Nanobody substitutions against a DUF6894 family protein

The target was a DUF6894 family protein from Mesorhizobium: MPRFFFDLADDGEIHPDTEGVDLPTLESVENEATRALLEIVKDQKSHGFREVAFRVRDQASQLFVVKVTFELSREVRDG

The starting nanobody, numbered sequentially along its chain, was: QVQLVESGGGLVQAGGSLRLSCAASGFTISTYISHWYRQAPGKEREWVAAIIGSGGDTHYADSVKGRFTISRDNAKNTVYLQMNSLKPEDTAVYYCNVYRLGPGYMQKNYWGQGTQVTVSS

Modelled complex:
Amino acid sequence: MPRFFFDLADDGEIHPDTEGVDLPTLESVENEATRALLEIVKDQKSHGFREVAFRVRDQASQLFVVKVTFELSREVRDG
Amino acid sequence: QVQLVESGGGLVQAGGSLRLSCAASGFTISTYISHWYRQAPGKEREWVAAIIGSGGDTHYADSVKGRFTISRDNAKNTVYLQMNSLKPEDTAVYYCNVYRLGPGYMQKNYWGQGTQVTVSS
Repeated sequence: MPRFFFDLADDGEIHPDTEGVDLPTLESVENEATRALLEIVKDQKSHGFREVAFRVRDQASQLFVVKVTFELSREVRDG
Repeated sequence: QVQLVESGGGLVQAGGSLRLSCAASGFTISTYISHWYRQAPGKEREWVAAIIGSGGDTHYADSVKGRFTISRDNAKNTVYLQMNSLKPEDTAVYYCNVYRLGPGYMQKNYWGQGTQVTVSS
């Protein structure tokens, strides 16, 4: 069973995945990356703009990147 | 504290059935990728089955497909492996593993201590 590694980029801070996880298909890898990314964004209070990504690789090469960008824009009012 | 406790192993005749349990404490098992692995004497540990995601997608090694079923009971915080039509070559120590891809530096990868399954001919 192939092993995949999920390196996290969280607002420019890089966290390498040194352990990895065995997953049977690329579809399952994409789904896990997406689920975990949304959980990370949900678990932390975001102010204005935040960008979080997983850079997914196997032991040989980088395969793909999945990214979530959160943006909160407020309307300008006369006051 | 975090624990995984496997149970349900034993001695069974060929053609019989066993159900293994992997009970989790200290975390919510349904948010983890769950695997069963097995290791026969003198052999490398091999992957058997996985249950992935909140929808519970299941995957199996070719050697057990159609005979084994992985499942999860979220109310009991437990993953199961139902093993039917057992063969002597299924004899091994079976290990439960859970993994959660988490934020920051925290990746969680937990293993049980294993449960022996012996299938006599």

All structures and binding outcomes described here came from computation, not experiment.

Design 1. Tyr99Val, in CDR3, left predicted affinity about the same. Valine kept the tyrosine's contact with target Val21, while binder Leu101 also reached Val21 and binder Tyr105 gained a hydrogen bond to target Asp10. These additions may have offset the smaller side chain. The starting nanobody remained the parent, the best design so far.

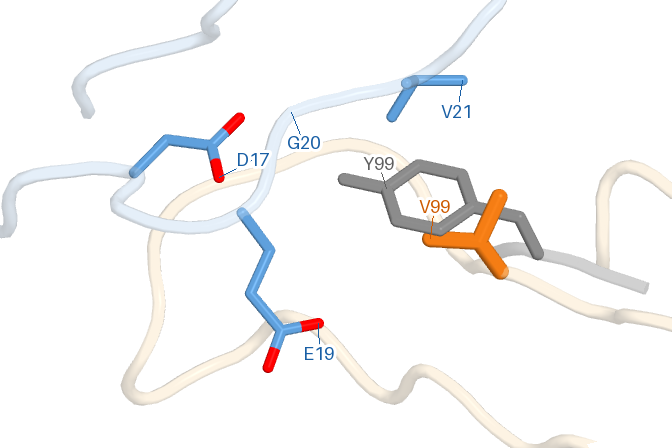
Tyr99Val is shown near target Asp17, Glu19, Gly20 and Val21, with the old side chain gray, the new one orange and target residues blue. Here and below, any dashes link polar atoms that lie close in one sampled model; the description keeps to bonds found in a majority of the models.

Design 2. Leu101Tyr + Pro103Trp + Gly104Pro + Gln107Arg, all in CDR3, was predicted to weaken binding. In the parent, Leu101 lay against target Phe6, Glu32, Ala36 and Phe54, and Pro103 against target Ile40. Bulkier rings and a stiffer loop may have fitted this largely nonpolar patch poorly, but the complex could not be modelled reliably, so the cause was uncertain.

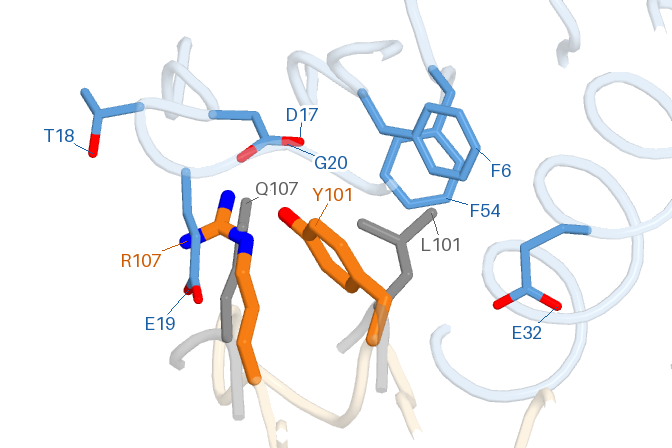
Leu101Tyr and Gln107Arg are shown with target residues including Phe6, Asp17, Glu32 and Phe54.

Design 3. With Tyr105Pro in CDR3, predicted affinity rose. The tyrosine had rested on target His15, whereas proline made no lasting contact, so the contacts did not explain the gain. Proline restricts the backbone and may have favored a useful loop shape. This design became the parent.

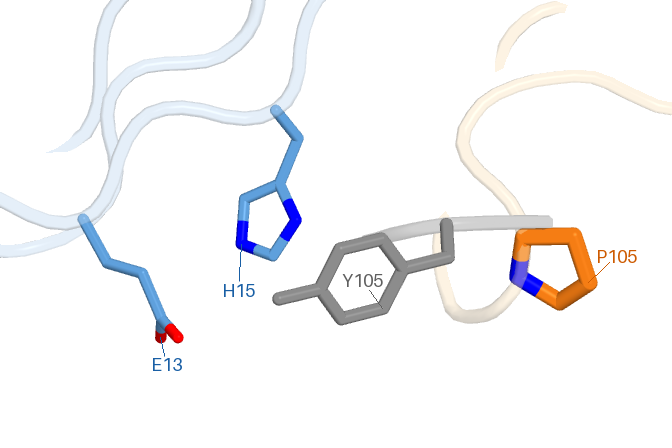
Tyr105Pro is shown beside target Glu13 and His15.

Design 4. Ile52Leu, in CDR2, made little difference to predicted affinity and was not kept. The side chain moved from target Pro24 to Ser28 and Glu32 on the target's helix as the nanobody shifted. Binder Tyr99 gained a hydrogen bond to target Asp17, but binder Arg100 lost its salt bridge to target Glu39, part of an apparently even exchange.

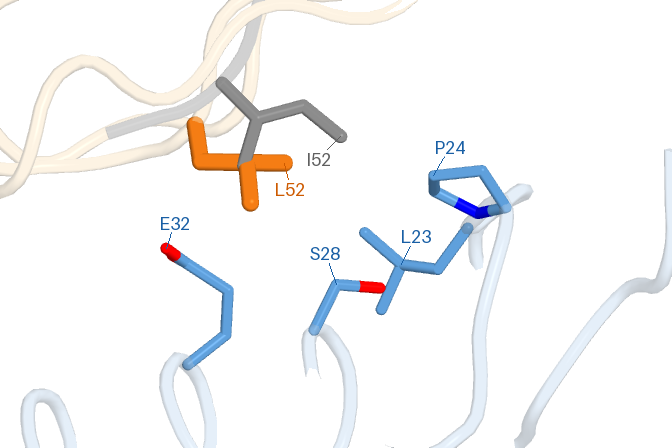
Ile52Leu is shown with target Leu23, Pro24, Ser28 and Glu32.

Design 5. Gly53Ser, in CDR2, decreased predicted affinity. Glycine had made no stable contact, and the serine hydroxyl added hydrogen bonds to target Glu32 and Arg35. However, binder Arg100 lost its salt bridge to target Glu39, and binder Leu101 its backbone hydrogen bond to Glu32. The new bonds seemingly did not repay such losses, and the parent was retained.

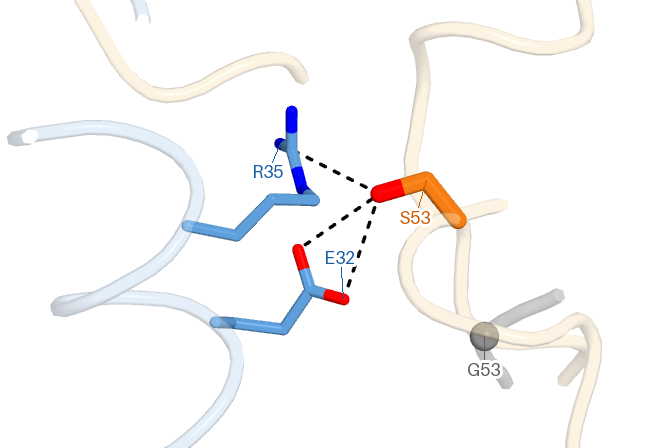
Gly53Ser is shown near target Glu32 and Arg35.

Design 6. Tyr32Gly + Gly53Ser + Gly102Trp + Gln107Arg, spanning all three CDRs, was predicted to strengthen binding greatly. Trp102 covered target Ala36, Glu39 and Ile40, a helical surface that glycine had only grazed. Arg107 traded glutamine's hydrogen bond to target Asp17 for packing against Phe6, Asp17 and Phe54, a plausible setting for a long, positive side chain. Ser53 hydrogen-bonded to target Glu32 and Arg35, while binder position 32 had no lasting contact before or after. The nanobody also shifted, bringing its Tyr99 onto target Phe6. No single substitution could take the credit, and all four passed into the new parent.

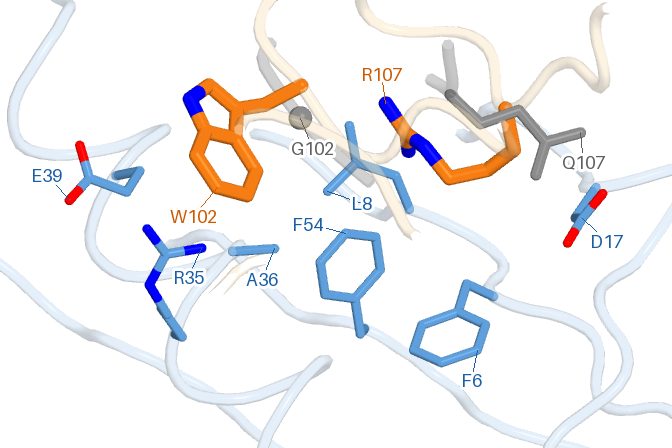
Gln107Arg and Gly102Trp are shown with target residues including Phe6, Asp17, Ala36, Glu39 and Phe54.

Design 7. Ile52His + Ser53Tyr + Trp102Asn + Met106Tyr made predicted affinity fall sharply. In CDR2, His52 gained hydrogen bonds to target Ser28 and Glu32, but Tyr53 replaced serine's side-chain bonds to Glu32 and Arg35 with packing. In CDR3, Asn102 reached only target Ile40, and Tyr106 found no steady partner. Losing both the small hydroxyl side chain and the broad indole probably loosened the hold on the helix.

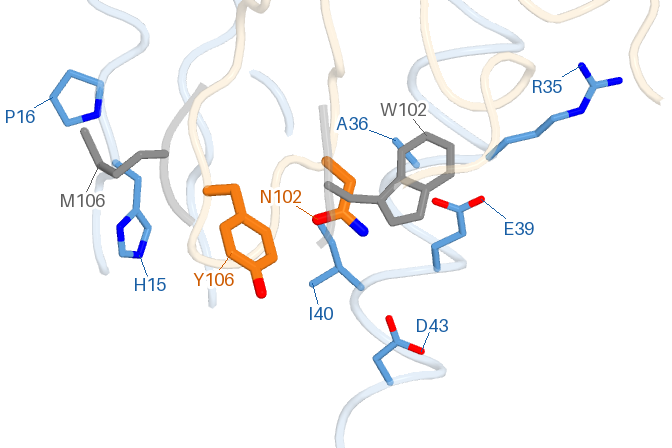
Trp102Asn and Met106Tyr are shown with target residues including His15, Ala36, Glu39 and Ile40.

Design 8. After Ile52Gly + Ser54Trp + Pro103Ser + Arg107Leu, predicted affinity decreased. Trp54 added packing against target Arg35 and Glu39, but Gly52 nearly let go of target Glu32, and Ser103 made no lasting contact. Leu107 lay on target Glu19, away from arginine's site, while binder Trp102 left target Ala36 and Glu39. The added tryptophan apparently could not compensate.

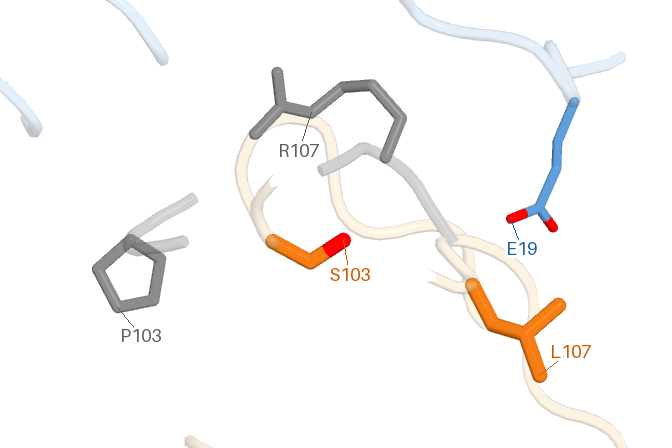
Arg107Leu and Pro103Ser are shown with target Glu19, the parent overlaid on the new pose.

Design 9. Met106Ser, in CDR3, increased predicted affinity. Methionine had only brushed target His15 and Pro16, and serine made no persistent contact, so direct interactions did not account for the result. A small polar residue may simply have suited this loop position better. The substitution was carried forward into the parent.

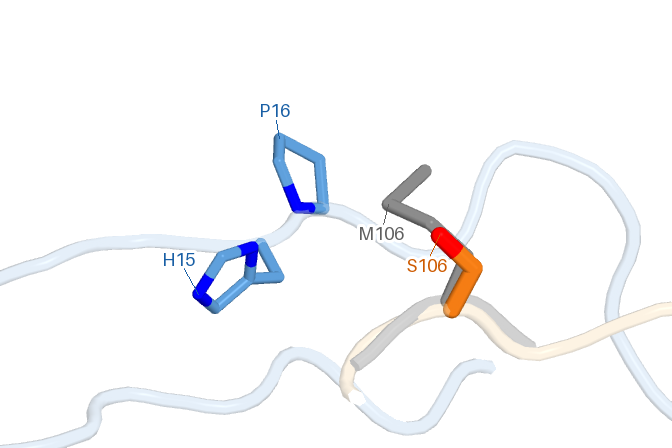
Met106Ser is shown beside target His15 and Pro16.

Design 10. Ile52Val + Tyr99Ala + Pro105Gly + Asn109Tyr was predicted to weaken binding greatly. The parent's Tyr99 spanned target Phe6, Asp17, Gly20 and Val21 and hydrogen-bonded to Asp17, whereas alanine kept only Val21. Tyr109 covered part of that surface and bonded to Asp17, but gave up asparagine's hydrogen bonds to target Glu19 and Gly20. Gly105 scarcely reached target His15, while Val52 still met target Glu32. The CDR3 changes therefore seemed the likelier cause.

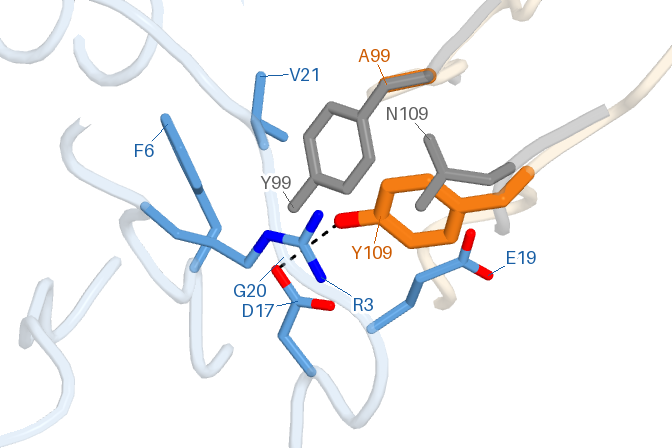
Asn109Tyr and Tyr99Ala are shown with target Arg3, Phe6, Asp17, Glu19, Gly20 and Val21.

Design 11. With Ser53His alone, predicted affinity fell. Histidine only skimmed target Glu32, losing serine's hydrogen bonds to it and to Arg35. Binder Leu101 and Trp102 also lost their packing against target Ala36 and Glu39, respectively. In this parent, the ring probably could not reproduce serine's close fit to the helix.

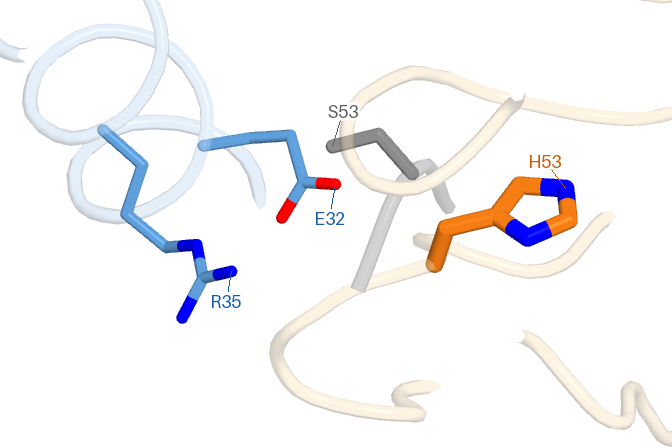
Ser53His is shown near target Glu32 and Arg35.

Design 12. Ile52Val + Ser53Gly + Trp102Gly + Arg107Gln, which restored three starting residues, was predicted to weaken binding. Val52 moved to target Ser28, Gly53 lost serine's hydrogen bonds, and Gly102 gave up tryptophan's packing, which in this parent involved target Arg35, Ala36 and Glu39. Gln107 bonded to the backbone of target Phe6 in place of arginine's broader contact. This supported the value of the three residues as a group, without separating them.

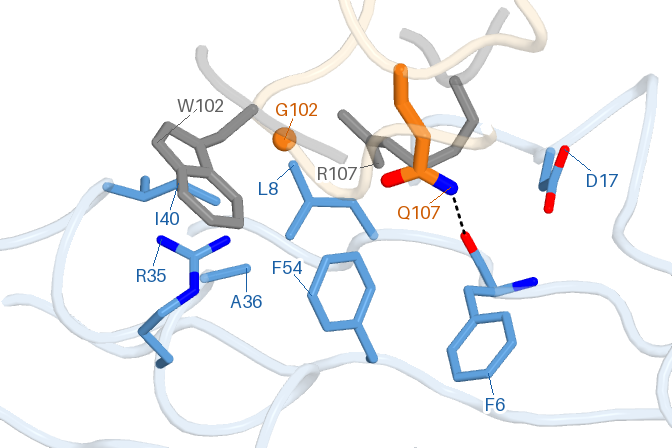
Arg107Gln and Trp102Gly are shown with target residues including Phe6, Asp17, Arg35, Ala36 and Phe54.

Design 13. Ile52Met + Ser54Thr + Tyr99Lys + Pro103Ala produced a large decrease in predicted affinity. Met52 and Thr54 stayed on the target's helix, and binder position 103 had little contact to lose. Lys99 formed a salt bridge with target Glu19 but abandoned Phe6 and Asp17. The nanobody shifted, and its Trp102 lost target Ala36 and Glu39. A new charge pair seemed a poor exchange for that packing.

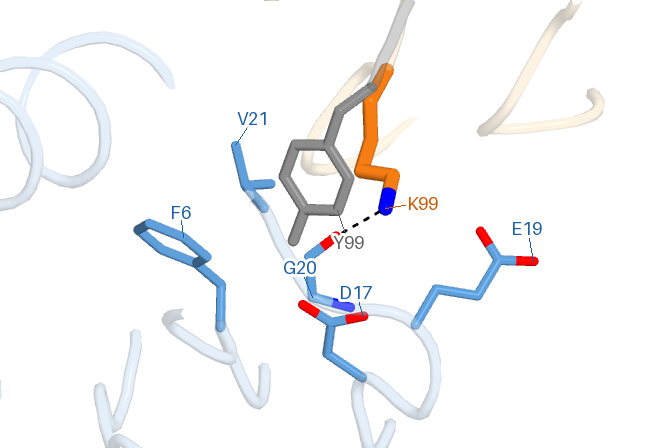
Tyr99Lys is shown with target Phe6, Asp17, Glu19, Gly20 and Val21.

Design 14. Arg107His, in CDR3, lowered predicted affinity sharply. Histidine hydrogen-bonded to target Glu19 instead of lying against Phe6, Asp17 and Phe54. Along the same loop, binder Trp102 lost target Ala36 and Glu39, and binder Pro105 lost the contact it had by then made with target His15. This single substitution suggested that arginine's reach and charge helped seat much of CDR3.

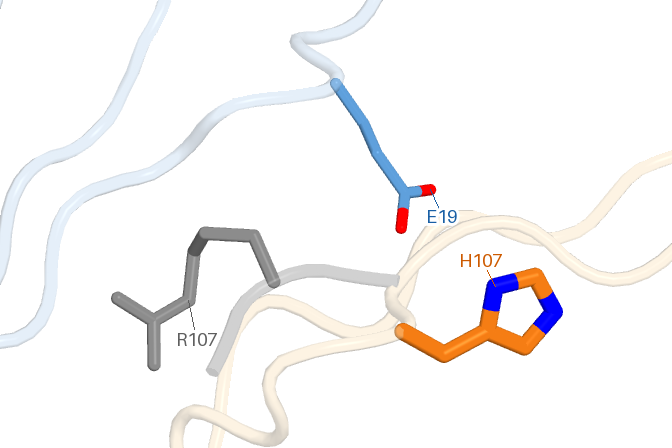
Arg107His is shown with target Glu19, the parent overlaid on the new pose.

Design 15. For Ile52Phe + Ser53Arg + Lys108Asn + Asn109Glu, predicted affinity fell steeply. No dependable binding arrangement emerged, so the new contacts were unknown. The larger CDR2 residues may have crowded target Glu32, where Ile52 and Ser53 had sat. The CDR3 changes also made the binder more negative near target Glu19, a hydrogen-bond partner of Asn109.

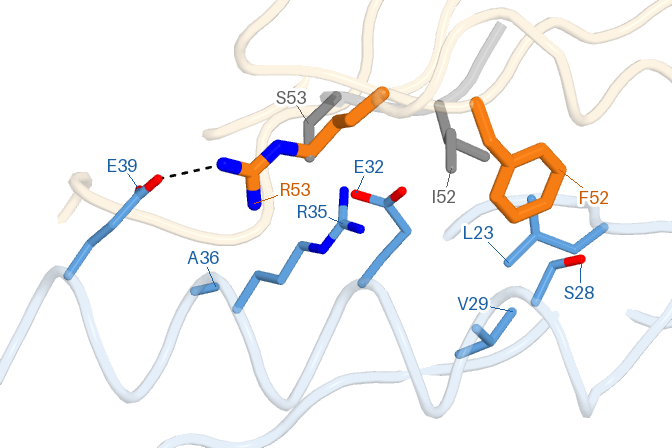
Ser53Arg and Ile52Phe are shown with target residues including Leu23, Ser28, Glu32 and Arg35.

Design 16. Tyr99Arg alone was predicted to weaken binding greatly. Arginine formed a salt bridge with target Asp17 and kept Val21, but lost the ring's packing against Phe6 and Gly20. Binder Trp102 also lost target Ala36, and binder Arg107 lost target Phe54. Valine had been tolerated here in design 1, when tyrosine packed only against Val21, so the ring probably became important as its contacts broadened.

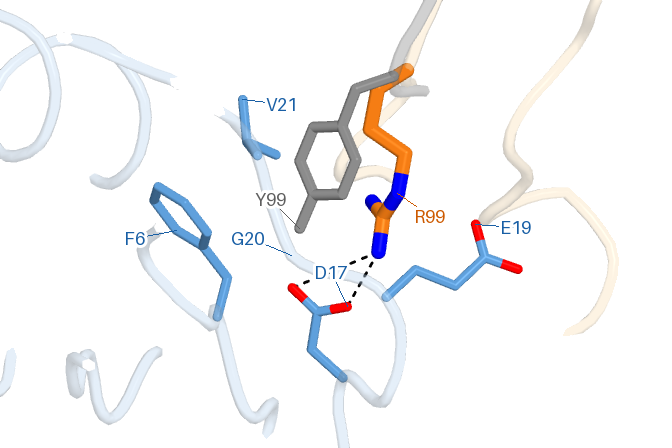
Tyr99Arg is shown with target Phe6, Asp17, Glu19, Gly20 and Val21.

Design 17. With Ser53Asn + Tyr99Gln + Lys108Ser + Asn109Asp, predicted affinity decreased greatly. The modelled complex was too uncertain for contacts to be assigned. The parent's Ser53, Tyr99 and Asn109 had all hydrogen-bonded to the target, and replacing them while adding negative charge near target Asp17 and Glu19 may have undermined both CDR2 and CDR3.

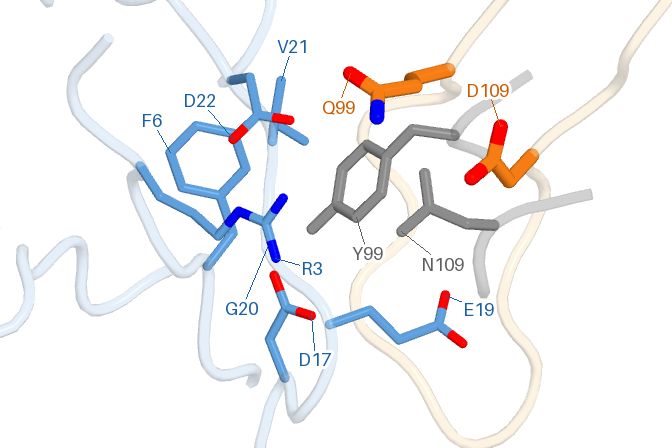
Tyr99Gln and Asn109Asp are shown with target residues including Phe6, Asp17, Glu19 and Gly20.

Design 18. Ser30Thr + Ile52Leu + Tyr99Trp + Arg107Asp brought a large fall in predicted affinity. Thr30, in CDR1, had no steady contact, and Leu52 met target Leu23, Ser28 and Glu32. Trp99 kept tyrosine's packing partners but hydrogen-bonded to the backbone of target Gly20 instead of Asp17. Asp107 lost arginine's packing and only grazed target Glu19, and the nanobody shifted. A short acidic residue beside an acidic loop was a plausible cause, though it was not tested alone.

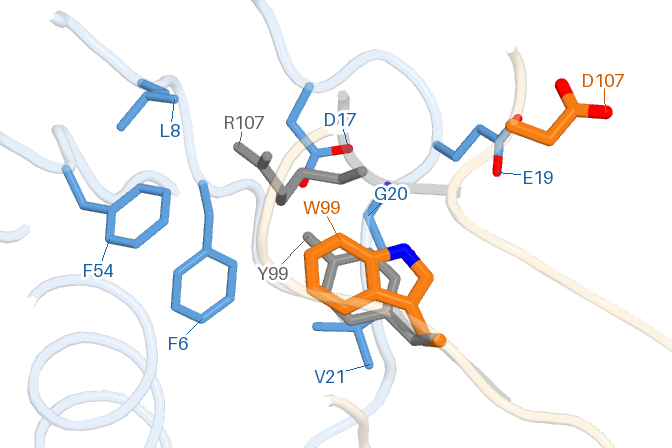
Tyr99Trp and Arg107Asp are shown with target residues including Phe6, Asp17, Glu19, Gly20 and Phe54.

Design 9 was the best overall, with a confidently modelled interface and far stronger predicted binding than the starting nanobody. It carried Tyr32Gly + Gly53Ser + Gly102Trp + Tyr105Pro + Met106Ser + Gln107Arg.

Its sequence was: QVQLVESGGGLVQAGGSLRLSCAASGFTISTGISHWYRQAPGKEREWVAAIISSGGDTHYADSVKGRFTISRDNAKNTVYLQMNSLKPEDTAVYYCNVYRLWPGPSRKNYWGQGTQVTVSS

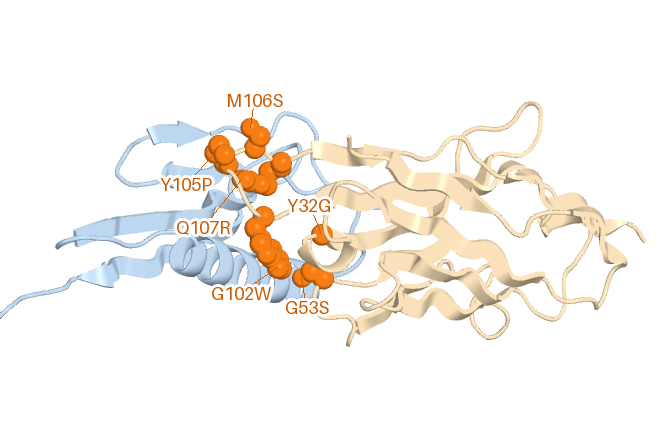
The whole final complex is shown with the target pale blue, the binder pale orange and side chains that differ from the start as orange spheres.

The predictions favored a binder that held both the target's helix and the acidic loop beside target Phe6. On the loop side, single substitutions gave the clearest evidence for tyrosine at binder position 99, combining ring packing with a hydrogen bond, and for long, positive arginine at 107. Binder Asn109 supplied neutral hydrogen-bonding groups to target Glu19 and Gly20, although it was changed only in combinations.

Along the helix, the predictions favored aliphatic side chains at binder positions 52 and 101 and a broad tryptophan at 102, again mostly on evidence from combinations. A small hydrogen-bonding serine suited position 53 in the final arrangement, though it had lowered predicted affinity when introduced alone. Proline at 105 and serine at 106 were preferred, perhaps for loop shape. Binder Ile33, His35, Tyr37, Trp47 and His59 completed the interface but were never varied.

The predictions disfavored trading the packing at position 99 for a salt bridge, shortening Arg107 or putting a bulky residue at 53. Combinations that shrank Trp102 or brought acidic residues near target Asp17 and Glu19 also fared poorly.